User: The target is a SHOCT domain-containing protein from Pseudomonadota: MPPPAVRDPGVNDRQTRQQERIGQGVRSGELTKEEAKDLAAEQRAIRKEERAYKSDGKLTGEERKDLHQDQNAASKDIYQGKHDAEKR

The starting nanobody, numbered sequentially along its chain, is: EVQLVESGGGQVETGGSLRLSCQASGSLDSSYSMAWFRQRPGKEREFVATIKIRNGAITYGSSVKGRFTISRDNAKSTVYLQMNSLKPEDTAVYYCYAVGYDGESWGQGTQVTVSS

Computed backbone of the complex, before any changes:
């Protein structure tokens, strides 16, 4: 059983939640497939940034703050995509 | 995918200053984050500073905050790292990093050496 202290569940949980919100948006019709593709690409970019930060296996407080700010922006993009889809 | 070329490294004395440049091939659209990382002798690569092209948001690593400044030239695809009040522990290879929707890229690195 891996020890809980080696993970950052806040960052991982948010990544999972944003992916689910994007999927739900597609299934509901609130996001077009093109919007979902762009939003998924944004999530992949955040994961790549996280991997770059974790080159020594750890996230510092500043790195964690940056990743949460990135997810805040991504959450706004998902909201805006769903709102724009309502104008069709 | 963008290609990145760093420049501006060199040797300075403690307390000195250097300015690093990172030029990207092509245009950097709003999806990009640009960053500096460094690898000190015998250590893993570590975060130094990042700037988001989308809104200009900046984050610094705690060891460099207040001494280093990241900036971007809006007319060119270039990101800078102004390094002031340099210390021997800032000696490292400094890498430019870019990540956007199209993928990620690393520069080749530029050596900064701070002597006592």
């Amino acid at each position: 059983m891996p020890p809980p202290a080696v993970r950052d569940p806040g960052v991982n949980d948010r990544q999972t939640r944003q992916q689910e919100r994007i999927g739900q948006g597609v299934r509901s019709g609130e996001l077009t497939k093109e919007e979902a593709k762009d939003l998924a690409a944004e999530q992949r970019a955040i994961r790549k940034e996280e991997r770059a930060y974790k080159s020594d296996g750890k996230l510092t407080g500043e790195e964690r703050k940056d990743l949460h700010q990135d997810q805040n922006a991504a959450s706004k993009d998902i909201y805006q995509g769903k709102h724009d889809a309502e104008k069709r | 995918e963008v290609q990145l070329v760093e420049s501006g490294g060199g040797q300075v004395e403690t307390g000195g200053s250097l300015r690093l440049s990172c030029q990207a091939s092509g245009s950097l659209d709003s999806s990009y984050s640009m960053a500096w990382f460094r690898q000190r002798p015998g250590k893993e690569r570590e975060f130094v500073a990042t700037i988001k092209i989308r809104n200009g948001a900046i984050t610094y690593g705690s060891s460099v905050k207040g001494r280093f400044t990241i900036s971007r030239d809006n007319a060119k695809s270039t990101v800078y790292l102004q390094m002031n009040s340099l210390k021997p522990e800032d000696t490292a290879v400094y890498y430019c990093y870019a990540v956007g929707y199209d993928g990620e890229s690393w520069g080749q690195g530029t050596q900064v050496t701070v002597s006592s």

Model: All structures and binding outcomes here are predictions from modeled interfaces, not measurements.

User: What happens with Y to L at position 97 and Y to N at 101, in the binder's CDR3?

Model: The pair is predicted to weaken binding. Y97 hydrogen-bonds to the target's K48 backbone and rests on A52, while Y101 covers target A41 and E42. The variant has no reliable pose, and either lost ring could matter.

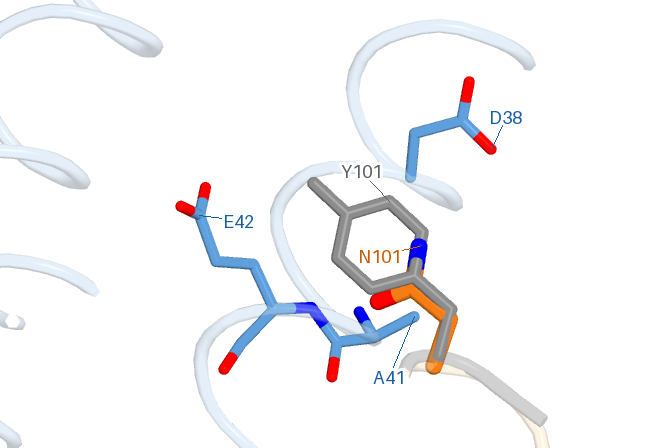
Y to N at 101, overlaid on the earlier pose near D38, A41 and E42, with the old side chain gray, the new orange and target residues blue. Here and below, any dashes link polar atoms that lie close in one sampled model; the discussion ignores those that don't recur across predictions.

User: And Y to A at 97 alone?

Model: A large predicted loss, with no dependable pose. Alanine can neither reach the target's K48 backbone nor cover A52 as a ring does, which suggests Y97 is an anchor.

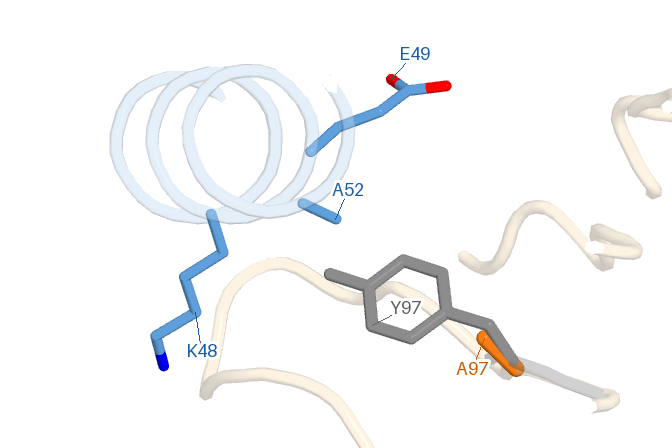
Y to A at 97, overlaid on the earlier pose near target K48, E49 and A52.

User: What about K to R at 52 in CDR2, with G to P at 103 in CDR3?

Model: These are predicted to destabilize the complex. K52 forms salt bridges with target E49, D66 and D70, and G103 grazes target K48. Arginine keeps the charge but may fit that pocket poorly, or proline may distort the loop; the pose is too uncertain to say.

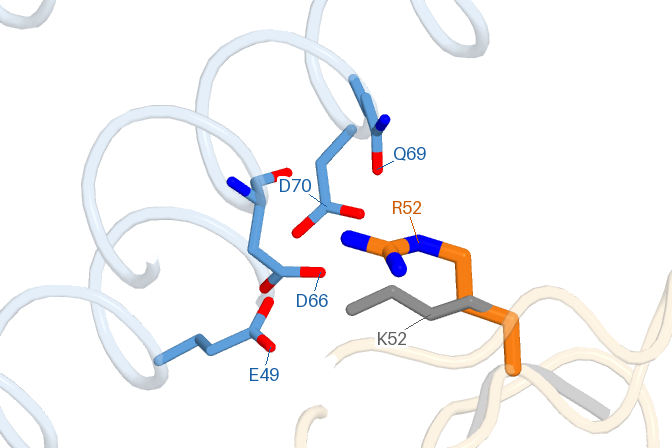
K to R at 52, overlaid on the earlier pose near target E49, D66, Q69 and D70.

User: Y to D at 97, with G to W at 103?

Model: Binding is predicted to weaken. Aspartate gives up the ring against target A52, and tryptophan adds bulk beside target K48. Without a trustworthy pose, their effects cannot be separated.

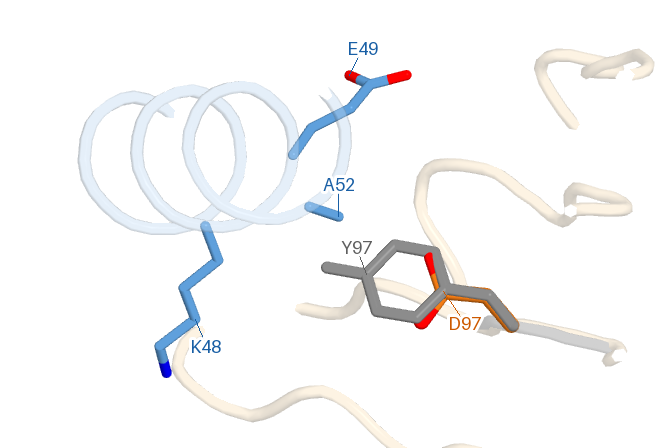
Y to D at 97, overlaid on the earlier pose near target K48, E49 and A52.

User: In CDR2, T to S at 50 and K to Y at 52?

Model: The predicted loss is large, and no clear pose emerges. T50 only brushes target E49, Y53 and D66, so removing K52's charge from the acidic cluster is the likelier cause, though it is not isolated.

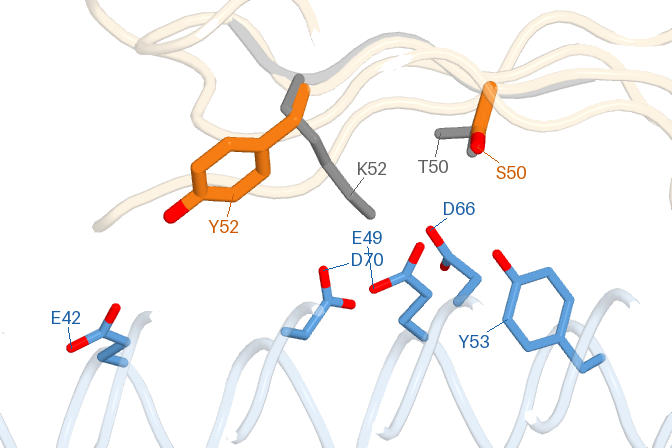
T to S at 50 and K to Y at 52, overlaid on the earlier pose near target E42, E49, Y53, D66 and D70.

User: Suppose K to Y at 52 comes with V to L at 99.

Model: That is predicted to weaken binding sharply, leaving the pose unresolved. Leucine might crowd target A45 and K48, where CDR3's V99 sits, but the swap shared with the previous variant points toward the lost salt bridges.

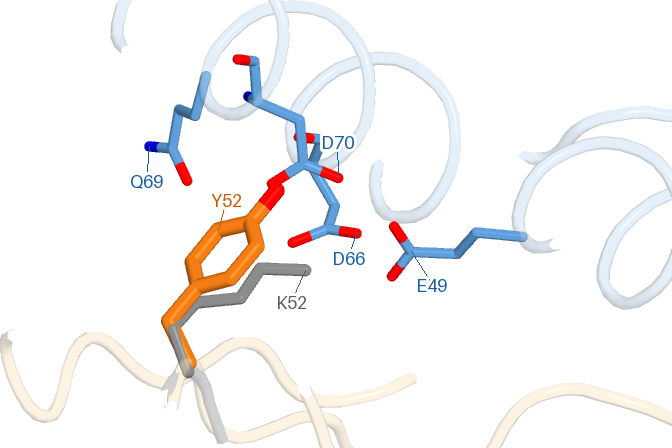
K to Y at 52, overlaid on the earlier pose near target E49, D66, Q69 and D70.

User: How about Y to N at 101 and D to Y at 102, in CDR3?

Model: A predicted gain, and this variant becomes the incumbent. N101 only skims target A41, and neither residue at 102 makes a steady contact. However, the binder's Y32 in CDR1 now packs against target E42, A45 and I46. Removing an acid near an acidic surface may help, but neither swap is isolated.

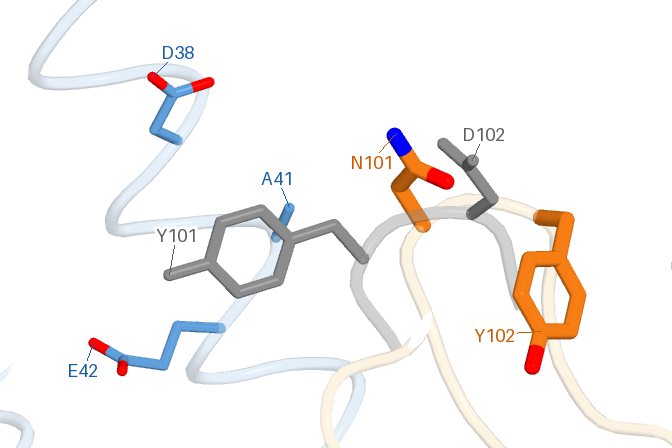
Y to N at 101 and D to Y at 102, near target D38, A41 and E42.

User: From there, S to P at 31 in CDR1 and I to T at 58 in CDR2?

Model: Together they are predicted to weaken binding. Neither position holds the target before or after, and the binder's T59 even gains contact with target E62, so the contacts do not explain it.

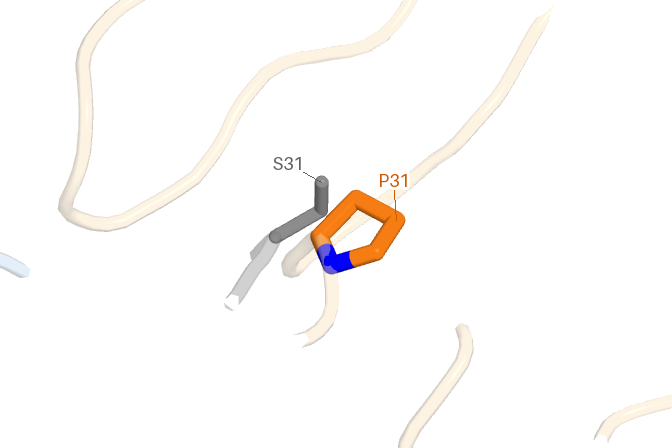
S to P at 31, with no target residue close enough to draw.

User: G to S at 103 by itself?

Model: It is predicted to destabilize the complex greatly, and the pose becomes unreliable. Glycine scarcely meets target K48, so contacts offer little explanation; loop shape may be involved.

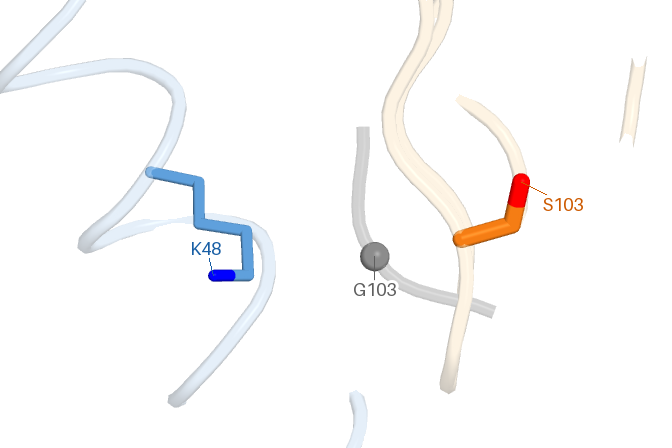
G to S at 103, overlaid on the earlier pose near target K48.

User: T to V at 59 in CDR2, with N to D at 101?

Model: A large predicted loss, without a settled pose. Valine lacks the hydroxyl that T59 offers target D66. Aspartate puts negative charge where N101 skims target A41, near acidic D38 and E42. Either could hurt.

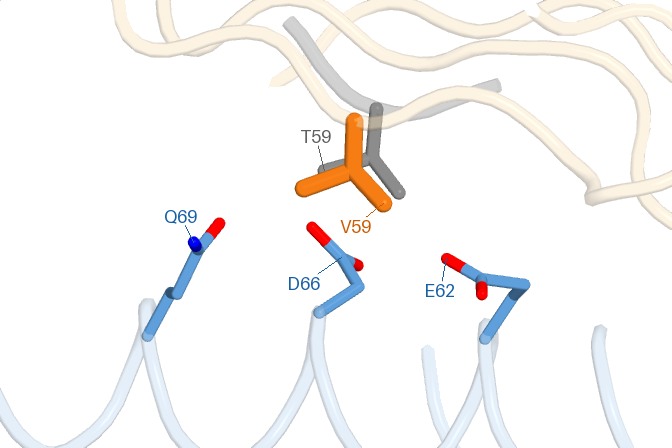
T to V at 59, near target E62, D66 and Q69.

User: What of R to Q at 54 and T to Q at 59, both in CDR2?

Model: Binding is predicted to weaken greatly, with no convincing pose. Neutral glutamine cannot replace R54's salt bridges to target E42 and D77, and at 59 it may be too long to preserve the hydrogen bond to target D66.

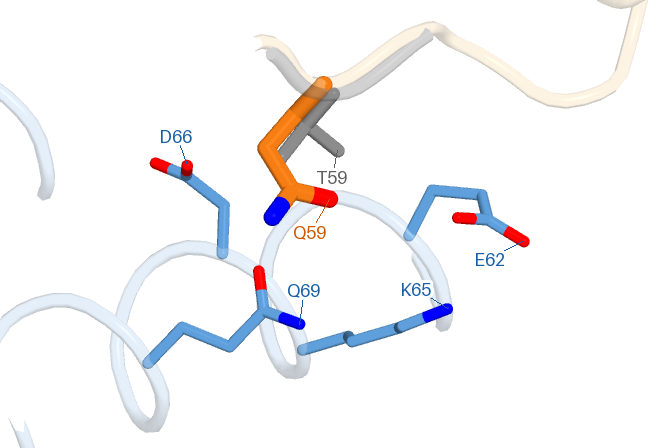
T to Q at 59, overlaid on the earlier pose near target E62, K65, D66 and Q69.

User: S to N at 30 in CDR1, with I to T at 58?

Model: This gives a predicted loss. Neither position engages the target steadily, but the binder's Y32 loses its packing on target I46 and D70, suggesting an indirect effect on the loops.

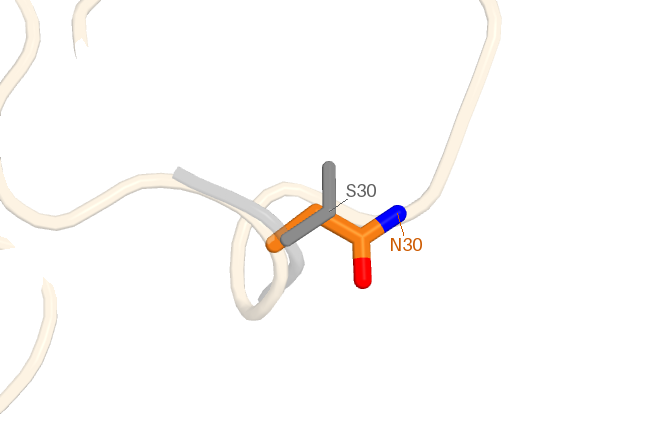
S to N at 30, with no target residue close enough to draw.

User: And S to L at 31, with G to S at 103?

Model: The pair is predicted to strengthen binding and becomes the incumbent. L31, like the serine it replaces, has no steady contact, and S103 still just grazes target K48. The binder's N101 settles onto target A41, while Y32 leaves target D70. Given the predicted loss for S103 alone, L31 appears to make the difference in this pairing, though the contacts do not show how.

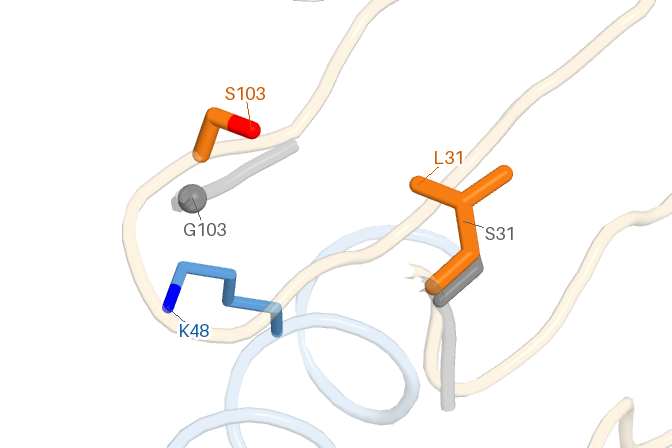
S to L at 31 and G to S at 103, with target K48 drawn.

User: Next, S to K at 33 in CDR1?

Model: The predicted loss is large, with no reliable pose. S33 hydrogen-bonds to target E49. Lysine might seem suited to that acid, but it probably crowds a site the binder's K52 already fills.

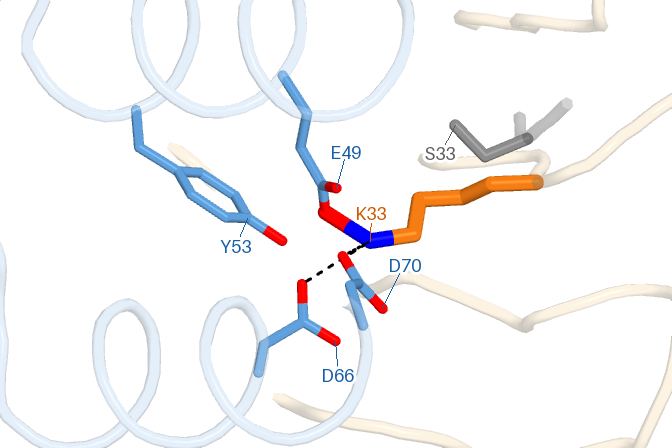
S to K at 33, near target E49, Y53, D66 and D70.

User: T to H at 50, with R to K at 54?

Model: They are predicted to destabilize the complex severely, and the pose is uncertain. Histidine may be too bulky where T50 brushes target E49, Y53 and D66. Lysine keeps R54's charge but may fail to span target E42 and D77.

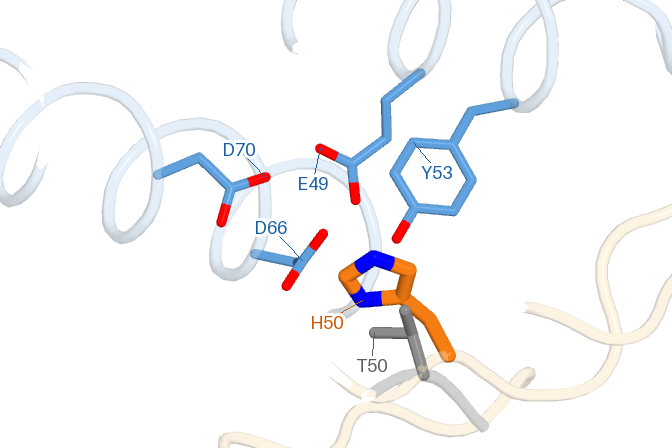
T to H at 50, near target E49, Y53, D66 and D70.

User: T to I at 59 alone?

Model: That brings a large predicted loss. Isoleucine still lies against target D66 but cannot hydrogen-bond to it, and a new bond from the binder's Y32 to target D70 does not compensate. Threonine's hydroxyl seems important, consistent with the valine and glutamine variants.

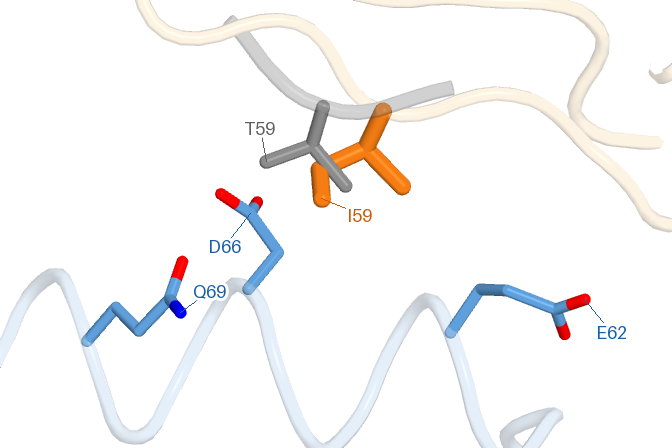
T to I at 59, near target E62, D66 and Q69.

User: What about N to Y at 101?

Model: It is predicted to strengthen binding, making this the incumbent. Asparagine reaches only target A41, whereas the restored ring covers A41 and E42. The binder's Y102 also gains contact with target A41, and T59 with target E62. Broader packing probably helps, which suggests the earlier gain at 101 and 102 owed more to Y102.

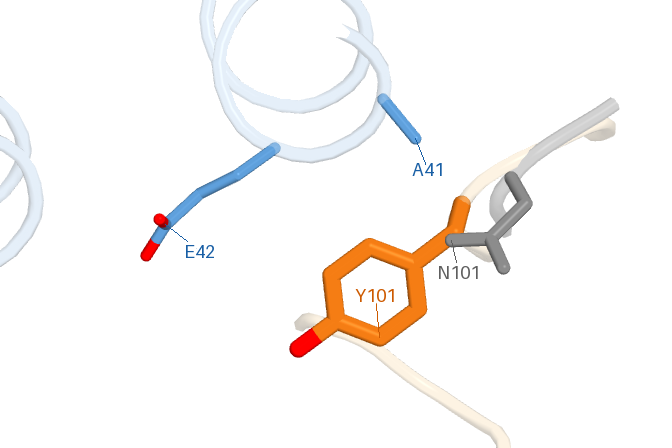
N to Y at 101, near target A41 and E42.

User: Which design comes out best, and what does this target want?

Model: That last variant, which differs from the start by L31, Y102 and S103, shows a large predicted gain overall, with a moderately confident interface: EVQLVESGGGQVETGGSLRLSCQASGSLDSLYSMAWFRQRPGKEREFVATIKIRNGAITYGSSVKGRFTISRDNAKSTVYLQMNSLKPEDTAVYYCYAVGYYSESWGQGTQVTVSS

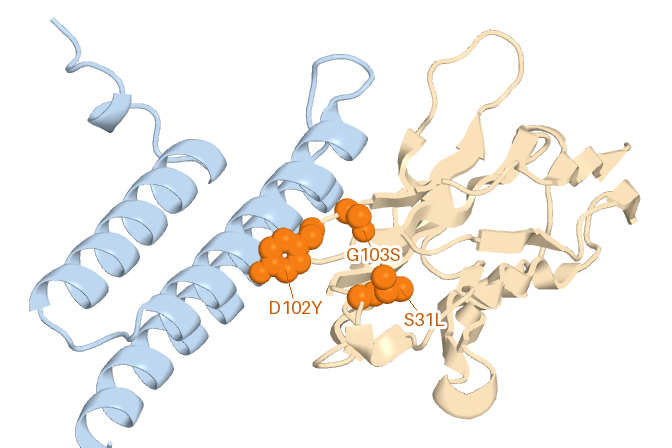
The final complex, target pale blue and binder pale orange, with side chains that differ from the start as orange spheres.

The predictions favor positive charge and well-placed hydroxyls against the target's acidic helical face: binder K52 for E49, D66 and D70, R54 for E42 and D77, S33 for E49, and T59 for D66. The evidence for K52 and R54 comes only from paired swaps.

They also favor rings over the target's exposed alanines: binder Y97 on A52, with its bond to the K48 backbone, Y101 and Y102 on A41, and Y32 beside V99 on A45. Framework F37, F47 and W106 add packing around target A52 and Y53, though no variant tests them.

The predictions argue against shrinking binder Y97, removing the CDR2 charges, lengthening S33, making position 59 hydrophobic, or taking S103 without L31. Even exchanges between lysine and arginine appear only in variants with predicted losses, so shape may matter as much as charge.